# Tuning an antibody Fv against ribosomal protein uS4

The starting design is an antibody Fv set against uS4, a small ribosomal subunit protein from an unclassified Candidatus Peregrinibacteria bacterium. The target sequence may cover just one domain.

Target: MGRYTGPICRLCRREGVQLCNKHKCASVKRNFPPGMHGKDTHGKKSDYNKQLREKQKARRIFGISEKQMQKYYDKATASKEESGAQLVRQMEYRFDNIVFRSGIATTRRQARQFVAHGLLSLNGKRINVPSVQLKEGDTFEVRAKNKSMPLFVGFDKRKFITPKWLSLDAAQLSGKVIGKAEKEDLEPFIVPEMIIEFYSR

Starting design: VH: DVQLQESGPSLVKPSQTLSLTCSVTGDSITINTGSWIRKFPGNRLEYMGYVFSPDNAKYNPSLKSRISITRDTSKNQYYLDLNSVTTEDTATYYCANITLTYWGQGTLVTVSA VL: DIVLTQSPATLSVTPGNSVSLSCRASQSVSNKLHWYQQKSHESPRLLIKYAGIRESGIPSRFRGRGRGTRFRLSINSVETEDFGMYFCQQDSSSHYTFGGGTKLEIK

Here is the predicted structure of the unmutated complex.
């Protein structure tokens, strides 16, 4: 039970920003988190509480467990690179997240389902593990037998912005990791320094 | 159908800059990446590099000091500049997409005095 | 650099016979080894991707196999349109490299 499993538009509403690829996301119409009056609880925000909430936000956005987040933290702090950016890269490089970033899926939950159901290949092989991390040079593709599914019809006519570290061939429903996700390419709605501080306590 | 076409001079003098353009045509094409490859006399192919954003490219290390690959998405074009050429840069130059599945027709560039 | 060594450099064959072309990598490229054909005055054409997957429209007489450092391209019953250059190419890193090529020519 370690990841967010609720409706996707509720996630956008909870975080107060559009986190999906949908044109008409519910977060555009409403500014308040679901299940709340839309106001902060005054006087209860400590540095610890802010750090905890940021860590929980990152887990909800990427759909990962606490165990996975701890693992990514450990890898990020062991790296020679700046730990905050490296933490987010661990999550950005997940196969399910990359399927989302490419625009092939409209939400990260849908992207996870696409991967888990074996709809895609990675480097020519069917891979159904959403948490597999891709690296520069890896290529992914909707498998040929699945390209005619209604989910993918008209994909080449959709407008979306692919991150500069990914190359997408919309006609083939395929993509390639072509560079490093630089700091400006990372999920903008996460303050990773707060998460680093949370785990360094 | 995706089509790529190289254009530029067929003759360049040593020490000058070789400048080539790749024009991409086809329905629903948005260029965000593009590659340059060259074939020397003797049939040796060399991958030169690719561009994936206005300020981001990856280059063959042997060319890094004198190569620039750039793009203009509004024109559906990307470009090769190779500085300080010598006769050893005489080759047929191809543009291609990043997975090397779509290739231009190639353009022969001769470097001679 | 990952060096790809193709052998033989030239292969003379009578149409109807079968051939096998070799590509050896200086270090493992896993399955990220691809085969291209280039006929006279044409651009390279992708034949086989990921060591063994034929590109759409490529005749079944072309077959690839291999993994790691050793790869082969087989052409069963060579046809006259098959003569030309064959290159292996790897993209296991951002610095793509090609093999030196094998010239397939009529005997």
């Amino acid at each position: 039970m370690g990841r967010y499993t609720g409706p996707i538009c509720r996630l956008c509403r909870r975080e107060g920003v559009q986190l999906c690829n949908k044109h008409k996301c519910a977060s555009v119409k409403r500014n308040f988190p679901p299940g709340m009056h839309g106001k902060d609880t005054h006087g209860k925000k400590s540095d610890y509480n802010k750090q905890l909430r940021e860590k929980q936000k990152a887990r909800r956005i990427f759909g990962i467990s606490e165990k996975q987040m701890q693992k990514y933290y450990d890898k990020a702090t062991a790296s020679k690179e700046e730990s905050g950016a490296q933490l987010v890269r661990q999550m950005e490089y997940r196969f399910d997240n990359i399927v989302f970033r490419s625009g092939i899926a409209t939400t990260r939950r849908q992207a996870r389902q696409f991967v888990a159901h074996g709809l895609l290949s990675l480097n020519g092989k069917r891979i159904n593990v959403p948490s597999v991390q891709l690296k520069e040079g890896d290529t992914f593709e909707v498998r040929a037998k699945n390209k005619s599914m209604p989910l993918f019809v008209g994909f080449d006519k959709r407008k979306f912005i692919t991150p500069k570290w990914l190359s997408l061939d919309a006609a083939q429903l395929s993509g390639k990791v072509i560079g490093k996700a630089e700091k400006e390419d990372l999920e903008p709605f996460i303050v990773p320094e707060m998460i680093i501080e949370f785990y360094s306590r | 159908d995706v089509q790529l076409q190289e254009s530029g001079p067929s003759l360049v003098k040593p020490s000058q800059t070789l400048s080539l353009t790749c024009s991409v045509t086809g329905d629903s094409i948005t260029i965000n990446t593009g590659s340059w490859i060259r074939k020397f006399p003797g049939n040796r192919l060399e991958y030169m590099g690719y561009v994936f954003s206005p300020d981001n490219a990856k280059y063959n290390p042997s060319l890094k000091s004198r190569i620039s690959i750039t793009r203009d998405t509004s024109k559906n074009q990307y470009y090769l500049d190779l500085n300080s050429v010598t006769t050893e840069d005489t080759a047929t130059y191809y543009c291609a997409n990043i997975t090397l599945t779509y290739w231009g027709q190639g353009t022969l560039v001769t470097v001679s005095a | 650099d990952i060096v790809l060594t193709q052998s033989p450099a030239t292969l003379s064959v009578t149409p109807g016979n079968s051939v096998s072309l070799s590509c050896r990598a200086s270090q493992s490229v896993s399955n990220k080894l691809h085969w291209y054909q280039q006929k006279s005055h044409e651009s390279p054409r992708l034949l086989i991707k990921y060591a063994g997957i034929r590109e759409s429209g490529i005749p079944s007489r072309f077959r690839g196999r291999g993994r790691g450092t050793r790869f082969r391209l087989s052409i069963n019953s060579v046809e006259t349109e098959d003569f030309g250059m064959y290159f292996c190419q790897q993209d296991s890193s951002s610095h793509y490299t090609f093999g030196g090529g094998t010239k397939l020519e009529i005997k």

The structures here are computed, and each mutation's effect is inferred from a predicted interface rather than measured. Binder residues are marked HC (heavy chain) or LC (light chain), and unmarked residues belong to the target. Numbering runs sequentially along each chain instead of following an antibody scheme.

The heavy chain sits on Lys164, Ser167 and Ile178. HC Tyr50, Phe52 and Ile98 gather around Ile178, while HC Thr33 hydrogen-bonds to Ser167 and HC Lys58 pairs with Glu136. On the light chain, LC Tyr50 lies over Asn123, Gly124 and Thr139, and salt bridges join LC Lys32 to Asp138 and LC Asp91 to Lys176. This design is the first lead.

## 1. HC N56R

What happens when HC Asn56, in CDR-H2, becomes arginine?

Result: The variant is predicted to bind more tightly and becomes the current lead. The asparagine only grazes Lys164, whereas arginine lies against Glu182 and forms salt bridges with Glu184 and Asp185. Its length and positive charge probably suit this acidic stretch.

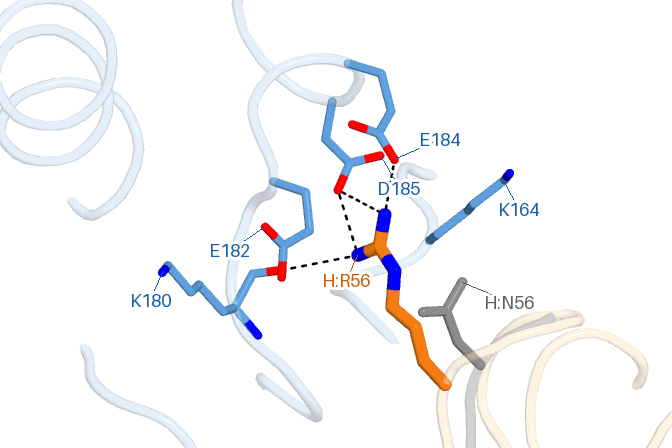
HC N56R near Lys164, Glu182, Glu184 and Asp185, with the old side chain in gray, the new one in orange and target residues in blue. In every panel, a dashed line is a polar contact in that particular model; only those that persist from model to model count as bonds in the text.

## 2. LC K32L

How does leucine fare in place of LC Lys32 in CDR-L1?

Result: Predicted binding is much weaker, so the lead stands. The lysine hydrogen-bonds to the Gly137 backbone and pairs with Asp138. Leucine's hydrocarbon side chain can do neither, which may be why the variant has no reliable pose.

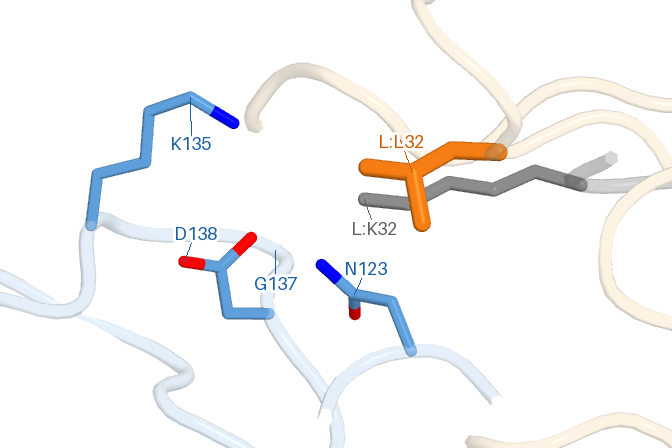
LC K32L beside Asn123, Lys135, Gly137 and Asp138.

## 3. HC Y102K

What does lysine do at HC Tyr102 in CDR-H3?

Result: This variant is predicted to bind more weakly and is set aside. The tyrosine rests on Asp169 and hydrogen-bonds to it, but lysine finds no lasting partner despite its complementary charge. New contacts from HC Asn32 to Thr162 and LC Tyr50 to Thr139 apparently fail to compensate.

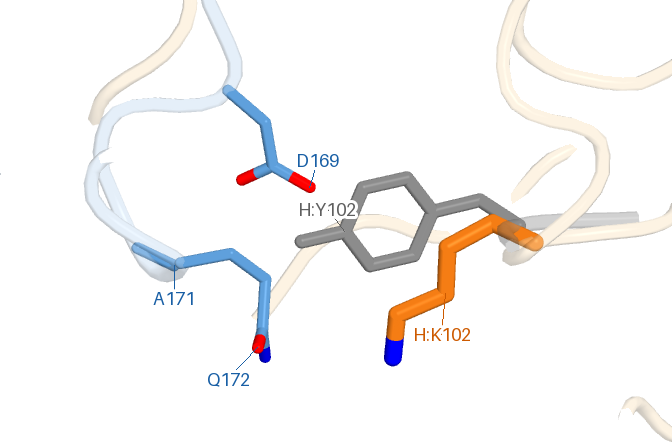
HC Y102K with Asp169, Ala171 and Gln172.

## 4. HC D27I

What follows from replacing HC Asp27 in CDR-H1 with isoleucine?

Result: The Fv is predicted to bind far more weakly, and the mutation is dropped. The aspartate has no consistent target contact in the lead, so lost contacts cannot explain why the pose becomes uncertain. An effect on the loop's shape is one possibility.

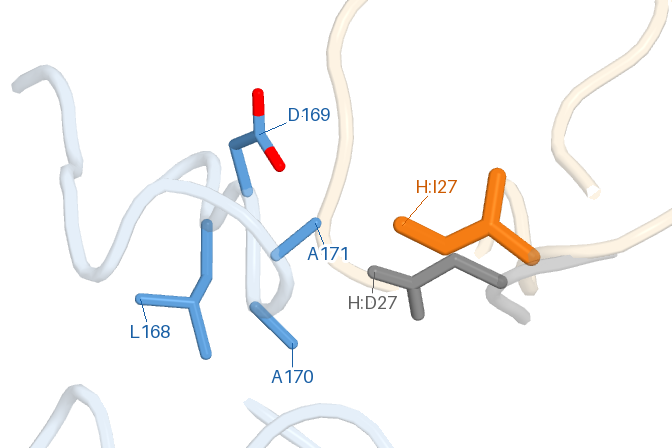
HC D27I laid onto the lead's pose, near Leu168, Asp169, Ala170 and Ala171.

## 5. LC Y50W

How does tryptophan compare with LC Tyr50 in CDR-L2?

Result: Predicted binding is about the same, and the lead keeps its tyrosine. Both rings cover Asn123 and Gly124, with tryptophan trading a hydrogen bond to Thr139 for packing against it. Elsewhere, HC Thr99 meets Lys176 and HC Thr33 stops packing against Ser167. This surface seems to accept either aromatic.

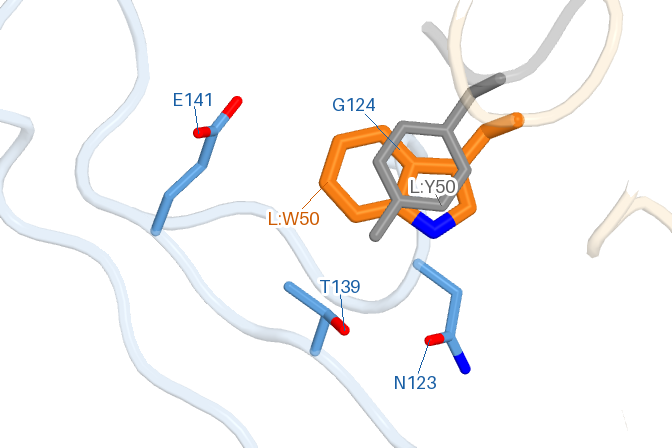
LC Y50W over Asn123, Gly124, Thr139 and Glu141.

## 6. LC D91N

What if LC Asp91, in CDR-L3, becomes asparagine?

Result: The variant is predicted to bind much more weakly and is not kept. The aspartate forms a salt bridge with Lys176, and its neutral counterpart yields no dependable pose. Since the two are nearly the same size, the missing charge is the likely cause.

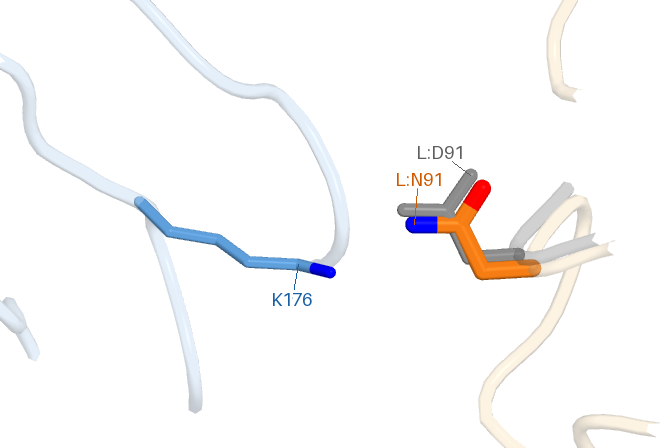
LC D91N laid onto the lead's pose, beside Lys176.

## 7. HC S53K

What is the effect of lysine at HC Ser53 in CDR-H2?

Result: Much weaker binding is predicted, leaving the lead unchanged. The small serine fits against Lys164, while the lysine variant cannot be placed with confidence. A long, positive side chain could both crowd and repel that target residue.

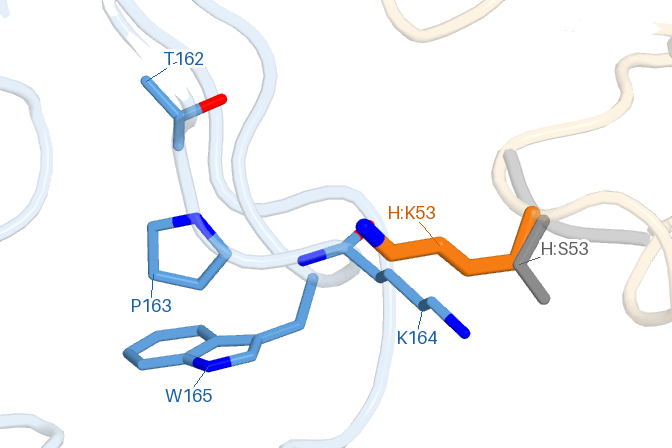
HC S53K laid onto the lead's pose, with Thr162, Pro163, Lys164 and Trp165.

## 8. HC Y50E

How does glutamate do in place of HC Tyr50 in CDR-H2?

Result: It is predicted to make the Fv bind far more weakly and is discarded. The tyrosine lies against Ile178 and hydrogen-bonds to both that residue's backbone and Glu136. Glutamate gives no trustworthy pose, plausibly because it brings a negative charge close to Glu136 and the nonpolar Ile178.

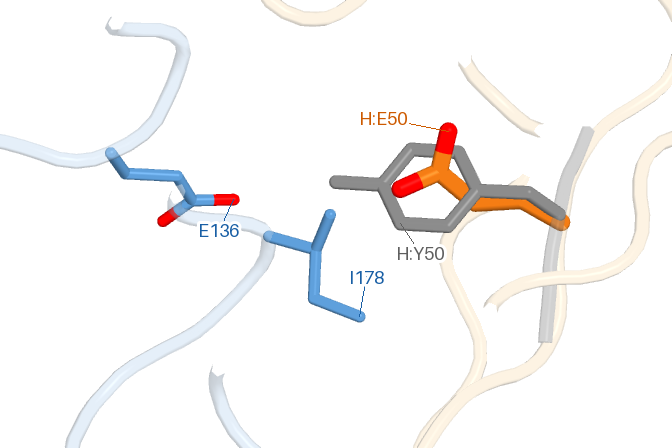
HC Y50E laid onto the lead's pose, near Glu136 and Ile178.

## 9. HC Y50V

What about valine at the same position?

Result: This variant is predicted to bind more tightly and takes over as the current lead. Valine makes no persistent target contact, and HC Thr33 also loses its hold on Ser167 and Ile178, so the contacts do not explain the gain. The tyrosine's hydrogen bonds appear dispensable, which suggests that glutamate's problem is its charge.

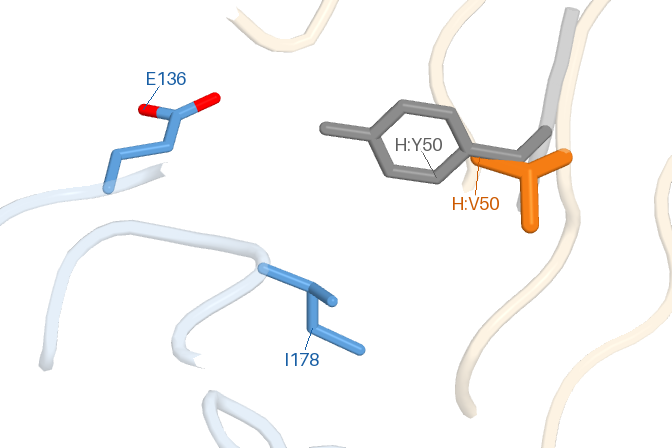
HC Y50V with Glu136 and Ile178.

## 10. LC S92K

What happens when LC Ser92 in CDR-L3 becomes lysine?

Result: Predicted binding is far weaker, and the serine stays. It only brushes Glu136, and lysine establishes no contact there or elsewhere on the target. LC Tyr96 even gains a hydrogen bond to Lys176, leaving the large drop unexplained by the contacts.

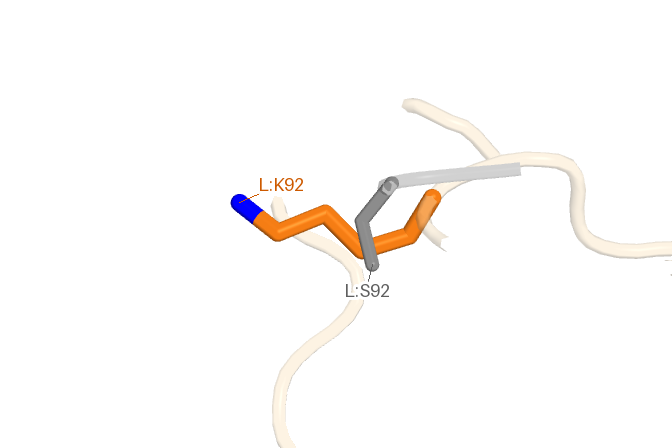
LC S92K, with no target residue close enough to be drawn.

## 11. HC I29K

How does the design respond to lysine at HC Ile29 in CDR-H1?

Result: The variant is predicted to bind about as tightly as the lead, which is retained. Isoleucine leans on Ala171, while lysine has no regular partner. That small hydrophobic contact seems to contribute little.

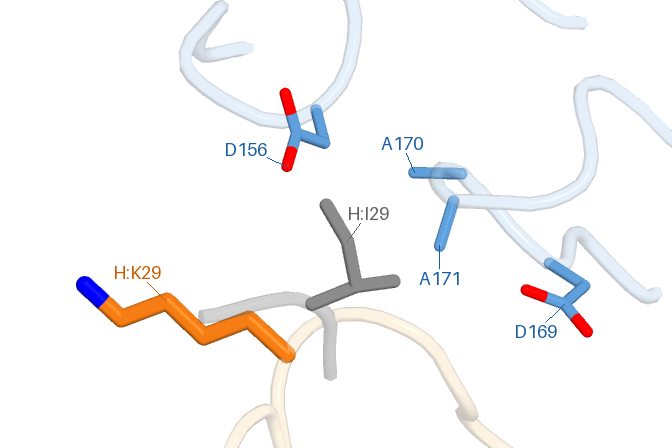
HC I29K near Asp156, Asp169, Ala170 and Ala171.

## 12. HC T30V

What does valine do next door, at HC Thr30?

Result: The Fv is predicted to bind much more weakly, so the mutation is left behind. The threonine makes only glancing contact with Leu168, too little to explain the uncertain pose that follows. Valine has nearly the same shape, which points to some role for the hydroxyl.

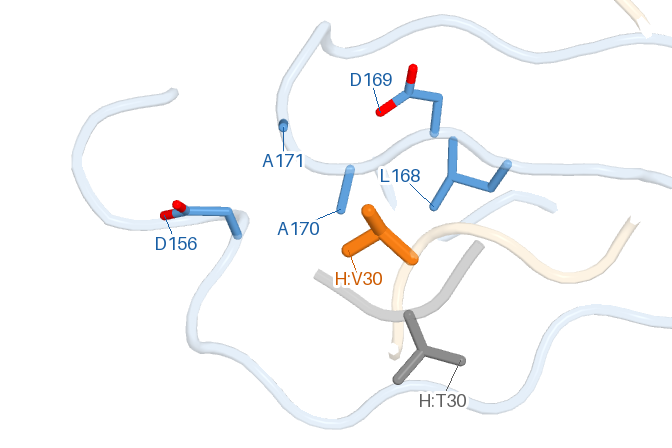
HC T30V laid onto the lead's pose, with Asp156, Leu168, Ala170 and Ala171.

## 13. HC R56Q

How does glutamine compare with HC Arg56 in CDR-H2?

Result: Weaker binding is predicted, and the arginine remains. Glutamine still touches Lys164 but gives up the contact with Glu182 and the salt bridges to Glu184 and Asp185. New packing of HC Tyr102 on Gln172 and LC Tyr96 on Lys176 does not appear to offset this. Both neutral amides trail arginine here, consistent with a benefit from its charge and reach.

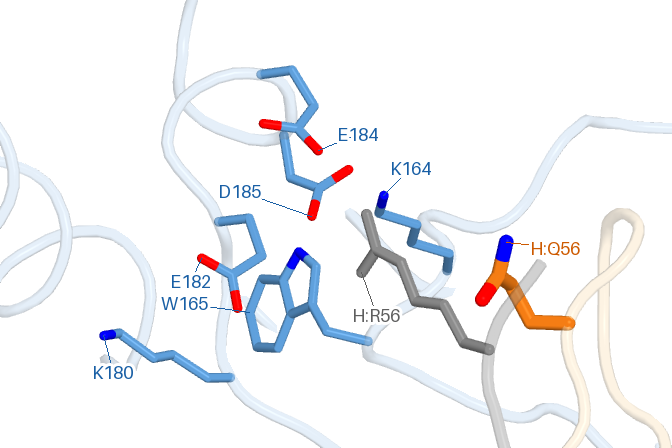
HC R56Q with Lys164, Glu182, Glu184 and Asp185.

## 14. HC F52W

What comes of changing HC Phe52 in CDR-H2 to tryptophan?

Result: The variant is predicted to bind far more weakly and goes no further. Phenylalanine sits against Ile178, but tryptophan produces no convincing pose. Its double ring may be too wide for the space.

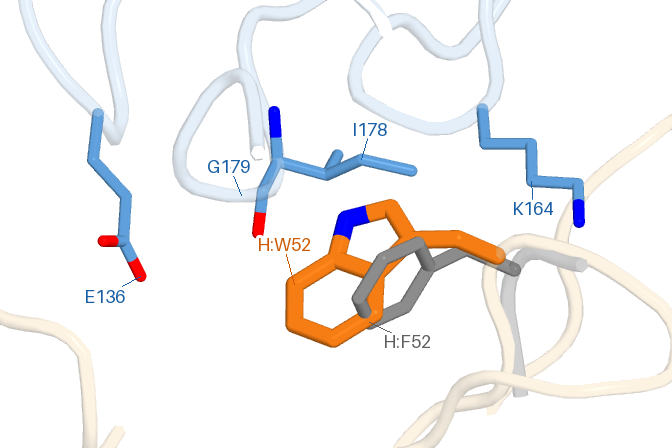
HC F52W laid onto the lead's pose, near Glu136, Lys164, Ile178 and Gly179.

## 15. HC F52Y

And what does tyrosine do at this position?

Result: Tighter binding is predicted, making this the current lead. Tyrosine keeps the Ile178 contact, adds packing against Lys164 and Ser167, and hydrogen-bonds to the Lys164 backbone. LC Ser94 also comes to rest on Ile178. The likely advantage is an added hydroxyl on a ring that already fits.

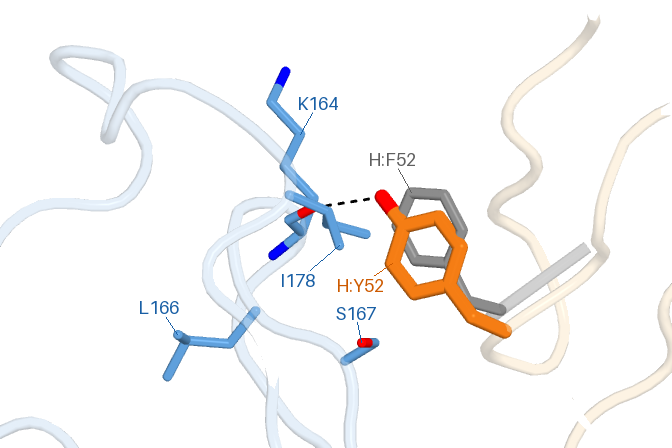
HC F52Y with Lys164, Leu166, Ser167 and Ile178, the old binder laid onto the new pose.

## 16. LC D91E

What if LC Asp91 in CDR-L3 becomes glutamate?

Result: This variant is predicted to bind much more weakly, and the lead holds. The aspartate engages Lys176 through both a salt bridge and a hydrogen bond from its own backbone. Glutamate keeps the charge but is one carbon longer, and the pose becomes unreliable. Together with LC D91N, this suggests that charge and length both matter.

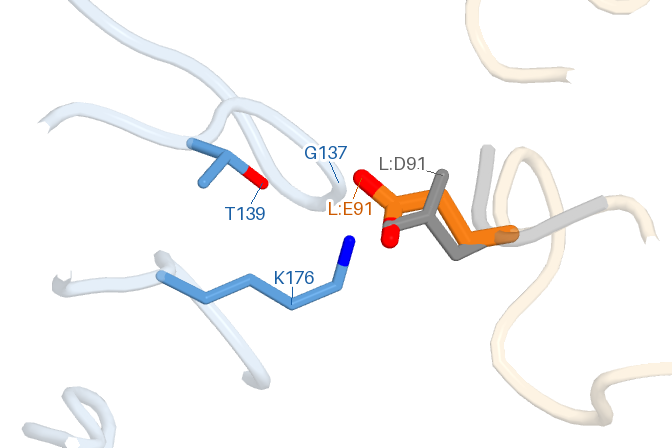
LC D91E laid onto the lead's pose, with Gly137, Thr139 and Lys176.

## 17. HC N32D

How does aspartate fare in place of HC Asn32 in CDR-H1?

Result: The Fv is predicted to bind more weakly, so the asparagine is kept. It packs against Ala170 and hydrogen-bonds to the backbones of Leu168 and Ala170, whereas aspartate just skims Leu168. Losing the amide's hydrogen-bond donor is a plausible cause.

The pose also shifts, parting HC Asp27 from Lys157, HC Ile29 from Ala171 and HC Thr30 from Asp156. In exchange, HC Ile98 meets Lys176, and hydrogen bonds form from HC Tyr102 to Gln172 and LC Tyr50 to Thr139.

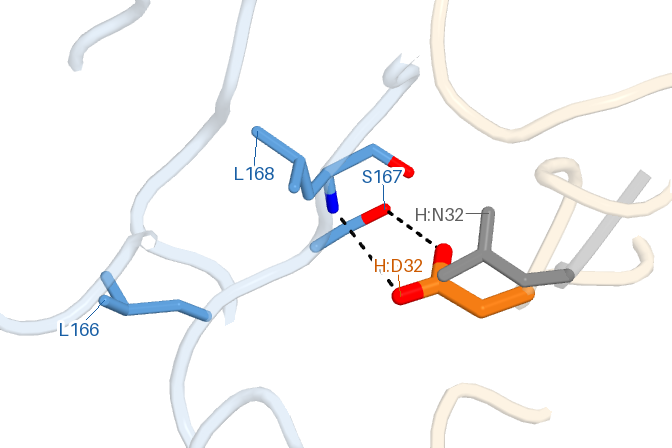
HC N32D with Leu166, Ser167 and Leu168, the old binder laid onto the new pose.

## The final design

The best design overall is variant 15, carrying HC Y50V+F52Y+N56R. It is predicted to bind far more tightly than the starting Fv, with a confidently modelled interface.

Final design: VH: DVQLQESGPSLVKPSQTLSLTCSVTGDSITINTGSWIRKFPGNRLEYMGVVYSPDRAKYNPSLKSRISITRDTSKNQYYLDLNSVTTEDTATYYCANITLTYWGQGTLVTVSA VL: DIVLTQSPATLSVTPGNSVSLSCRASQSVSNKLHWYQQKSHESPRLLIKYAGIRESGIPSRFRGRGRGTRFRLSINSVETEDFGMYFCQQDSSSHYTFGGGTKLEIK

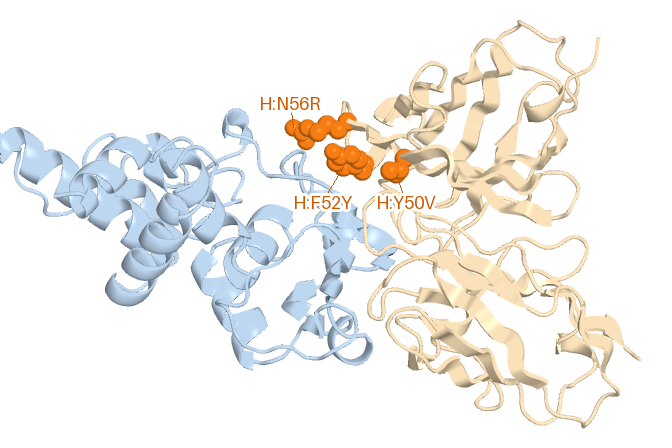
The final complex, with the target in pale blue, the binder in pale orange and the side chains that differ from the start as orange spheres.

## What this target wants from a binder

In CDR-H2, the predictions favor tyrosine at HC 52, spanning Lys164, Ser167 and Ile178, with a small serine at HC 53 and valine at HC 50. Arginine is preferred at HC 56, though its partners vary: in the final model it contacts Thr162 and Lys164 instead of the acidic stretch.

In CDR-H1, they favor polar side chains. HC Asn32 bonds to the Leu168 and Ala170 backbones, and in the final model HC Thr30 bonds to Asp156 and Lys157, with the HC Asp27 backbone also reaching Lys157. CDR-H3 covers Asp169, Ala171 and Gln172, and tyrosine is preferred to lysine at HC 102.

On the light chain, the predictions favor aspartate at LC 91 opposite Lys176, lysine at LC 32 beside Gly137, and serine at LC 92. Either tyrosine or tryptophan serves at LC 50, over Asn123 and Gly124.

They argue against hydrophobic replacements at HC 27, HC 30 and LC 32, lysine at HC 53 and LC 92, acids at HC 32 and HC 50, and tryptophan at HC 52. At LC 91, even aspartate's closest relatives are predicted to bind much more weakly.